# Minibinder variants against a GNAT family acetyltransferase

The target is a GNAT family acetyltransferase from Halobacteriales.

Target sequence: MIRPLTEADRPAIETLQEHLTYADPSLVEAAVDGPFVGRLAVDEGMPAGYAIAFPGTTATLSELVVGPSFRRRGCASALVDAVDTAIAADGIAAVTPVENEAARSLYLDLGFEPDERLPEFYADGTDGLRFLRVE

Starting binder sequence: MVSKELKELAEKTIEEGEYKLEKKSGKSKQQIYEIKEAKEYLAFLLKEAEKSEDPKIAIEKLDIAIKVLNYFL

The two are predicted to dock like this:
């Protein structure tokens, strides 16, 4: 089941954020009461993953996490589709560290294509790789 | 009539916010990227509010724009 994020989801989201190298602690509040769109995947009453995206003509998928115990259940695809539907964008983009092979493989499986390498994108000087899915 | 006055005030507030965002200097390439996305979305929201025939929908777009400014400024 996919549903909008609520403030009560904060502890679960913060735990899931530990899977991200560059997680942004401000995004939960920004998705609950701010301009970001947030969705939670719930499987058998348990938080399985989340997505938070910023709206726009091309939406930006800011964070996408599926817990290890919930992989291979279509949660990532369902989360991306849910934020895409809520935003009704012409496309959706994501940026991931260039060395994150798992994220690259995931975005390819979700129908994204590599779009651009972004030199020194992250504060620590790490390059980003931009992926784009056009609707 | 009251909704028209509120719409005009909100539009002026957002235009001033866009100006402030434009002058804001980003510290990292990620911040610059994010501010560019915010400015593009603000411009979209203002156009949608101006086009709307329903004042309630126009106010909803402007409310979202204020939330964008609150987050990035």
């Amino acid at each position: 089941m996919i549903r909008p994020l609520t403030e009560a989801d904060r502890p679960a989201i913060e735990t899931l954020q530990e899977h991200l190298t560059y997680a942004d602690p401000s995004l939960v509040e920004a998705a609950v009461d701010g301009p970001f769109v947030g969705r939670l995947a719930v499987d058998e009453g348990m938080p399985a993953g989340y997505a938070i995206a910023f709206p726009g003509t091309t939406a930006t998928l800011s964070e996408l996490v599926v817990g290890p115990s919930f992989r291979r259940r279509g949660c990532a695809s369902a989360l991306v589709d849910a934020v895409d539907t809520a935003i009704a964008a012409d496309g959706i983009a994501a940026v991931t560290p260039v060395e994150n092979e798992a994220a690259r493989s995931l975005y390819l499986d979700l129908g994204f294509e590599p779009d651009e390498r972004l030199p020194e994108f992250y504060a620590d000087g790490t390059d980003g790789l931009r992926f784009l899915r056009v609707e | 009539m009251v909704s028209k006055e509120l719409k005009e005030l909100a539009e002026k507030t957002i235009e001033e916010g866009e100006y402030k965002l434009e002058k804001k200097s980003g510290k990292s390439k990620q911040q610059i990227y994010e501010i560019k996305e915010a400015k593009e979305y603000l411009a979209f929201l203002l156009k949608e509010a101006e086009k709307s025939e329903d004042p309630k929908i126009a106010i909803e777009k402007l409310d979202i724009a204020i939330k964008v400014l609150n987050y990035f400024l």

All structures and binding outcomes here are predicted by computation rather than measured.

## Binder helices 2 and 3 at target Phe121 and Phe54

The first variant makes Q30E and F72K in the starting design, the initial template. Binder Gln30 lies against target Phe121, sharing a backbone hydrogen bond, and binder Phe72 touches target Phe54. Predicted affinity declines from the template.

Glu30 keeps its contacts and adds target Tyr122, while Lys72 reaches target Phe36 and Phe54. However, binder Tyr41 leaves Phe54, and binder Tyr71 loses a hydrogen bond to target Asp24. Charge may be unwelcome beside these aromatic rings.

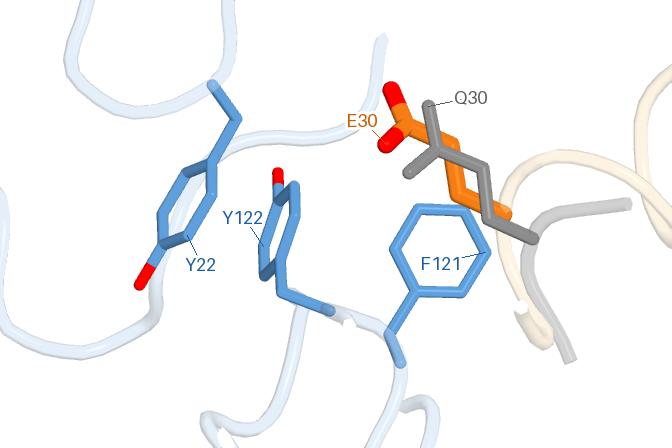
Q30E with target Tyr22, Phe121 and Tyr122; close-ups show the old side chain in gray, the new one in orange and target residues in blue. Dashes in these pictures mark polar contacts in a single prediction; a bond that most other predictions lack is treated as absent in the text.

Y41I and F72I replace two binder aromatics: Tyr41, which covers target Phe54, Pro55 and Gly56, and Phe72, which also meets Phe54. Against the target, this variant is predicted to perform far worse than the template.

No reliable complex emerges. Isoleucine is hydrophobic, but probably lacks the reach and flat face of the rings it replaces.

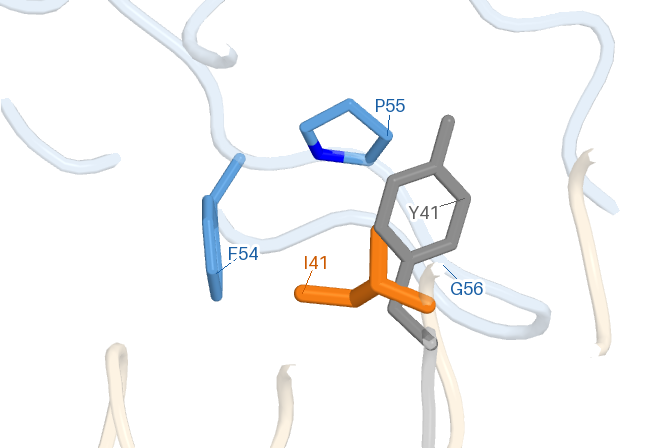
Y41I with target Phe54, Pro55 and Gly56.

Q30R and E37R both fall in helix 2, where binder Gln30 holds target Phe121 and binder Glu37 only grazes target Phe54, Thr58 and Thr60. The binder with these replacements is predicted to outbind the template.

Arg30 retains the Phe121 contacts, meets target Tyr122 and hydrogen-bonds to the backbone of target Tyr22, while Arg37 stays marginal. The new bond is a plausible cause, though both replacements also add positive charge toward an acidic target. The pair is carried forward into the template.

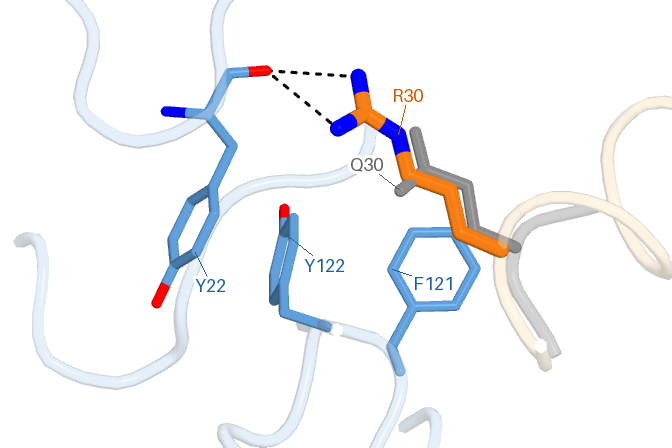
Q30R with target Tyr22, Phe121 and Tyr122.

The next variant pairs A38L with I64Q. Binder Ala38 sits against target Phe54, while binder Ile64 in helix 3 has no lasting target contact. With these replacements, binding is expected to be much poorer.

The binder finds no dependable placement. Leucine may crowd Phe54, or glutamine may weaken the binder's own hydrophobic packing.

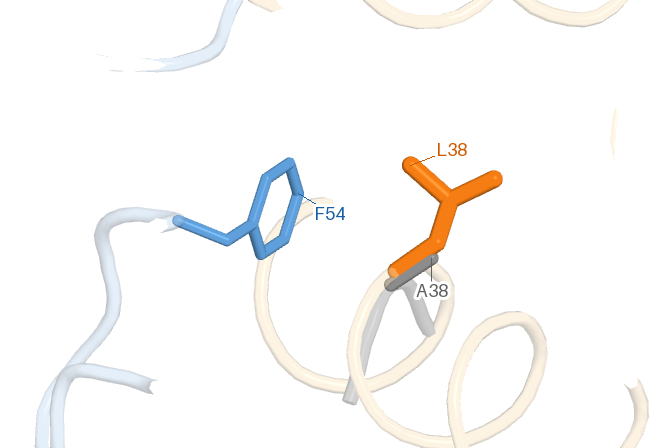
A38L with target Phe54.

R30V and F72Y alter binder Arg30, with its links to target Tyr22, Phe121 and Tyr122, and binder Phe72, beside target Phe54. Predicted affinity shows a large decline from the template.

Val30 still touches Phe121 and Tyr122, but the hydrogen bonds to Tyr22 and Phe121 are gone. Binder Tyr33 also loses packing against target Leu118 and Arg130. Tyr72 keeps the Phe54 contact, so the visible damage lies along helix 2, where valine is short and a poor helix former.

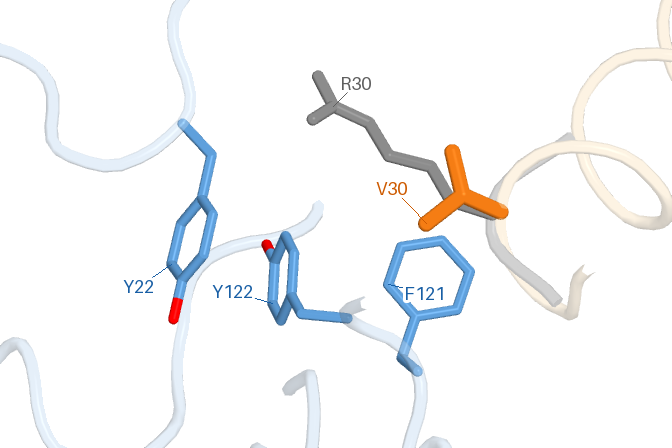
R30V with target Tyr22, Phe121 and Tyr122.

## Helix 3 at target Pro35

R30Q restores glutamine at the binder position that bonds to target Tyr22, and V68F enlarges binder Val68, which nestles against target Pro35 and Phe54. This variant is modelled to perform far worse than the template.

Gln30 holds only target Phe121. Phe68 adds target Phe36, and binder Arg37 bonds to the backbone of target Thr58 but approaches the like charge of target Arg130. Binder Tyr33 loses packing against target Val95, Leu118 and Arg130. The bulky ring may shift the binder, trading contacts in one patch for losses in another.

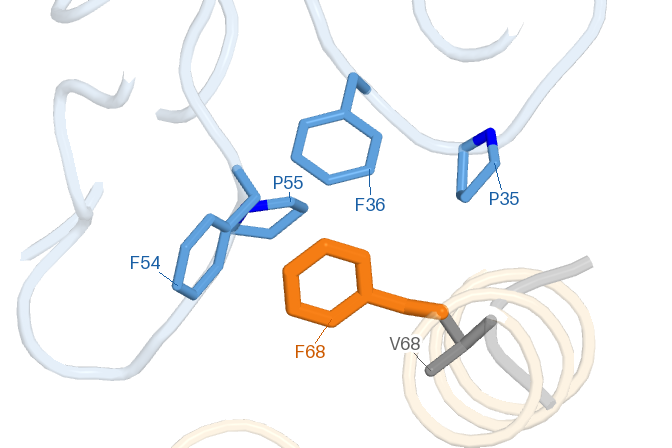
V68F with target Pro35, Phe36, Phe54 and Pro55.

Y41L and V68W change binder Tyr41, lying over target Phe54, Pro55 and Gly56, and binder Val68, next to target Pro35 and Phe54. This binder is predicted to underperform the template by a wide margin.

Its position on the target is uncertain. Leucine may cover too little of the surface, while tryptophan may overfill the space that valine occupies.

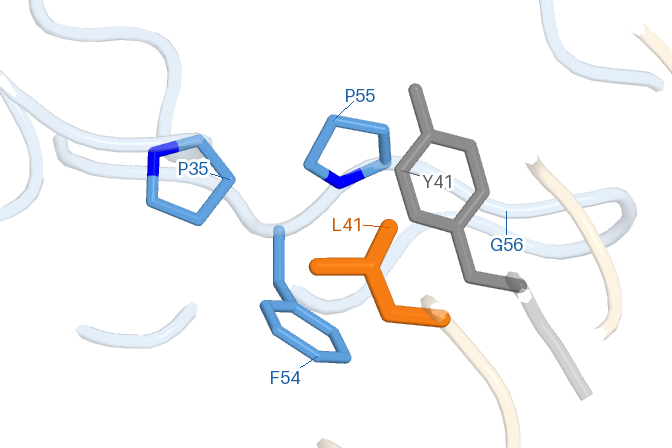
Y41L with target Pro35, Phe54, Pro55 and Gly56.

K67G and V68Y are neighbors in helix 3. Binder Lys67 rests along target Gly34 and Pro35, and binder Val68 touches target Pro35 and Phe54. If both are replaced, predicted binding is much poorer.

No convincing bound arrangement appears. Glycine removes a contacting side chain and can loosen a helix, and tyrosine may again be too large for position 68.

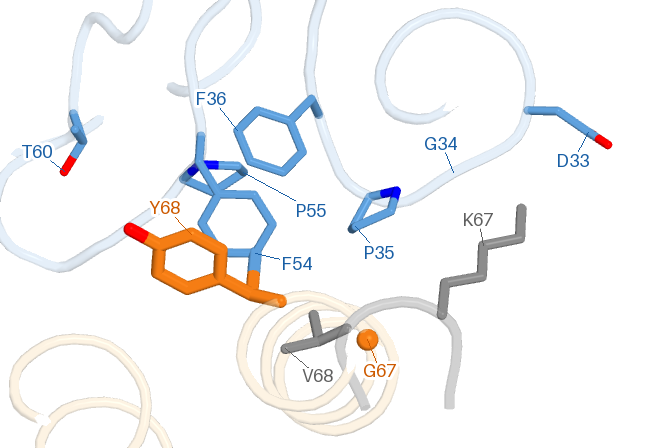
V68Y and K67G with target residues including Gly34, Pro35, Phe36 and Phe54.

## Helix 2 along target Leu118, Phe121 and Arg130

Y33V comes with F72L. Binder Tyr33 contacts target Val95, Leu118, Phe121 and Arg130, hydrogen-bonding to the last, and binder Phe72 meets target Phe54. Computed affinity falls far below that of the template.

Val33 reaches only Phe121, Leu72 has no persistent contact, and binder Tyr71 loses its bond to target Ser26. Binder Arg37 gains a bond to target Thr60, and binder Ser28 meets target Ala123. These gains apparently cannot offset the loss of two rings.

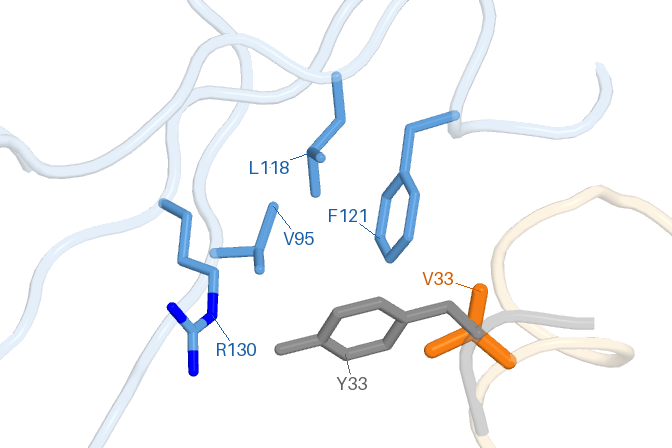
Y33V with target Val95, Leu118, Phe121 and Arg130.

Y33R and F44V replace binder Tyr33, between target Val95, Leu118, Phe121 and Arg130, and binder Phe44, which just brushes target Thr57. Against the target, the variant is expected to perform worse than the template.

Arg33 keeps Leu118 and Phe121 and forms a salt bridge with target Glu116, but gives up Val95 and the hydrogen bond to Arg130. Val44 loses touch with the target, and binder Tyr41 leaves target Gly56. Repulsion between Arg33 and nearby Arg130 may undercut the salt bridge.

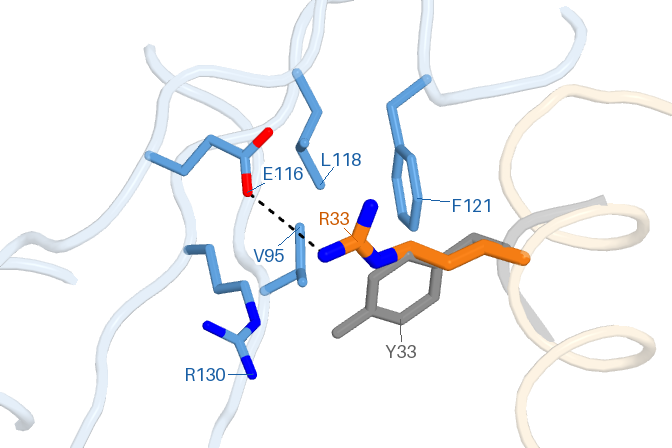
Y33R with target Val95, Glu116, Leu118, Phe121 and Arg130.

R30Y and V68F put rings in place of binder Arg30, which bonds to target Tyr22 and Phe121, and binder Val68, against target Pro35 and Phe54. The resulting binder is predicted to fall well short of the template.

The complex is too uncertain to read contacts from. Tyrosine may be unable to copy arginine's flexible reach, and Phe68 recurs as a possible source of crowding.

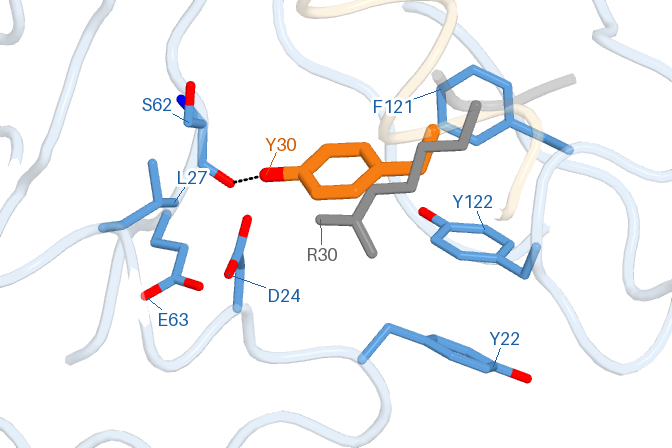
R30Y with target residues including Tyr22, Asp24, Phe121 and Tyr122.

R30K and F72W preserve side-chain class at binder Arg30, which contacts target Tyr22, Phe121 and Tyr122, and binder Phe72, beside target Phe54. If they are made, the model expects poorer binding.

Lys30 keeps Phe121 and Tyr122 but misses the Tyr22 bond. Trp72 adds target Phe36, while binder Tyr33 loses target Leu118. Positive charge alone may not substitute for arginine's guanidinium group, though tryptophan could share the cost.

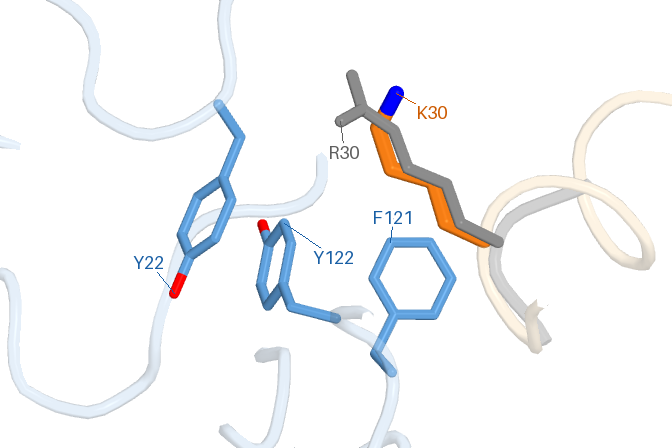
R30K with target Tyr22, Phe121 and Tyr122.

## Helix 1 and the approach to the target's Pro119 loop

E18I and S28T affect binder Glu18 in helix 1 and binder Ser28 in the loop before helix 2, neither in regular contact with the target. Predicted affinity improves over the template.

Ile18 and Thr28 also stay clear of the target, so contacts do not explain the gain. An effect on the binder's own fold or charge is possible. Both replacements join the template.

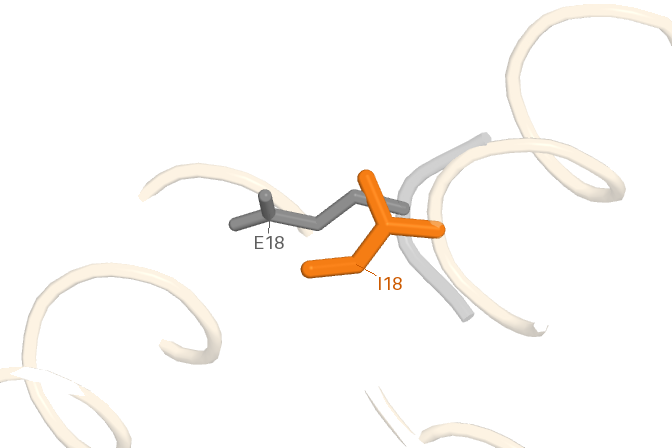
E18I, with no target residue near enough to be drawn.

K29G is paired with K47D. In this template, binder Lys29 bonds to the backbone of target Pro119, lies against target Glu120 and Phe121, and forms a salt bridge with Glu120. Binder Lys47 has no stable target contact. The variant is predicted to perform on par with the template, which is retained.

Gly29 only skims Glu120 and Phe121. Binder Thr28 picks up target Ala123, binder Ala38 leaves target Phe54, and binder Glu34 nears the like-charged target Asp24. The Lys29 interactions may be worth less than they appear, perhaps because water competes for them.

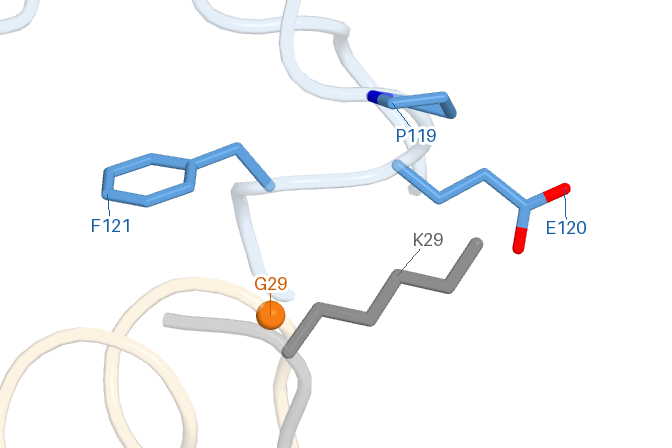
K29G with target Pro119, Glu120 and Phe121.

## The target's Phe121 and Phe54 patches

Y33A and F72L shrink binder Tyr33, which spans target Val95, Leu118, Phe121 and Arg130, and binder Phe72, which touches target Phe54. This binder is computed to underperform the template heavily.

Ala33 retains only Phe121, and Leu72 again fails to engage. Binder Lys29 loses target Glu120 and binder Ala38 loses Phe54, despite new contacts from binder Thr28 and Arg37. As with valine, a small residue at position 33 probably leaves the hydrophobic patch uncovered, though F72L accompanies both.

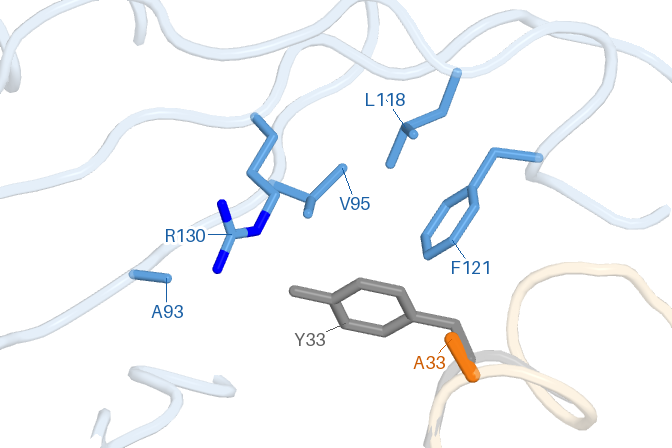
Y33A with target Ala93, Val95, Leu118, Phe121 and Arg130.

V68T and F72Q introduce polar groups at binder Val68, against target Pro35 and Phe54, and binder Phe72, also against Phe54. With both in place, binding is predicted to be far poorer.

No trustworthy binding mode is found. Threonine is close to valine in shape, which suggests that this surface needs nonpolar partners, although F72Q alone could be responsible.

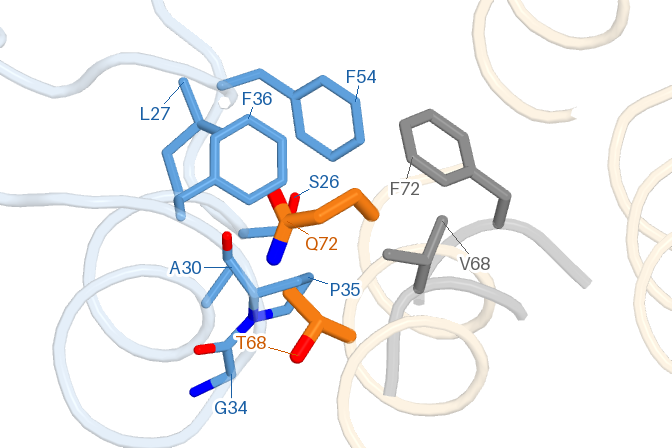
V68T and F72Q laid onto the earlier design's pose, with target residues including Pro35, Phe36 and Phe54.

R30M and Y33K replace binder Arg30, bonded to target Tyr22 and Phe121, and binder Tyr33, which covers target Val95, Leu118 and Phe121 and bonds to target Arg130. Predicted affinity drops steeply from the template.

The binder does not settle into a credible complex. Methionine cannot supply arginine's side-chain hydrogen bond, and lysine would probably place positive charge beside Arg130.

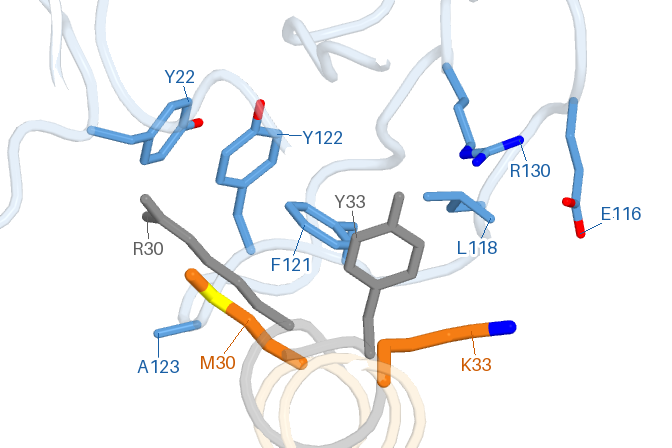
Y33K and R30M with target residues including Tyr22, Glu116, Leu118, Phe121 and Arg130.

## The binder across the whole interface

The best design carries E18I, S28T, Q30R and E37R. It is predicted to bind far better than the starting design, with a confidently modelled interface.

Final binder sequence: MVSKELKELAEKTIEEGIYKLEKKSGKTKRQIYEIKRAKEYLAFLLKEAEKSEDPKIAIEKLDIAIKVLNYFL

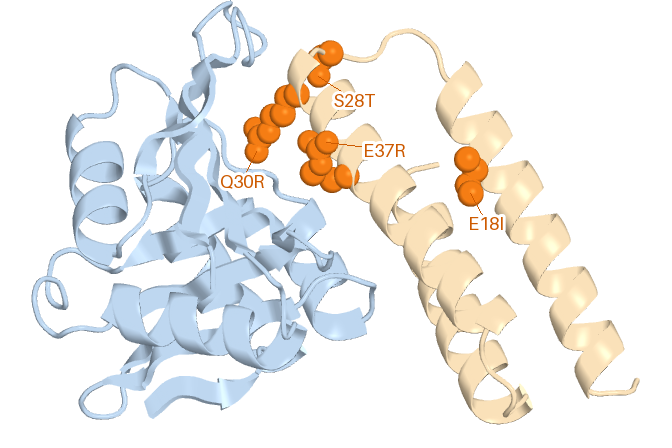
The whole final complex, with the target in pale blue, the binder in pale orange and side chains that differ from the start as orange spheres.

Because replacements come in pairs, the preferences at single positions remain inferences. Around target Phe121, the predictions favor arginine at binder position 30, the only residue there seen to bond to the backbone of target Tyr22. They also favor tyrosine at binder position 33, covering target Val95, Leu118 and Phe121 while bonding to Arg130. Binder Lys29 appears more dispensable.

Around target Pro35 and Phe54, they favor a close-fitting, largely nonpolar surface, with small Ala38, compact Val68 and aromatic Tyr41 and Phe72 on the binder. Binder Tyr71, never replaced, extends that surface over target Ala30, Pro35 and Phe36 and bonds to target Asp24 and Ser26.

The predictions disfavor extra bulk at binder positions 38 and 68, loss of the rings at 33, 41 and 72, polar replacements facing target Phe54, and positive charge beside target Arg130.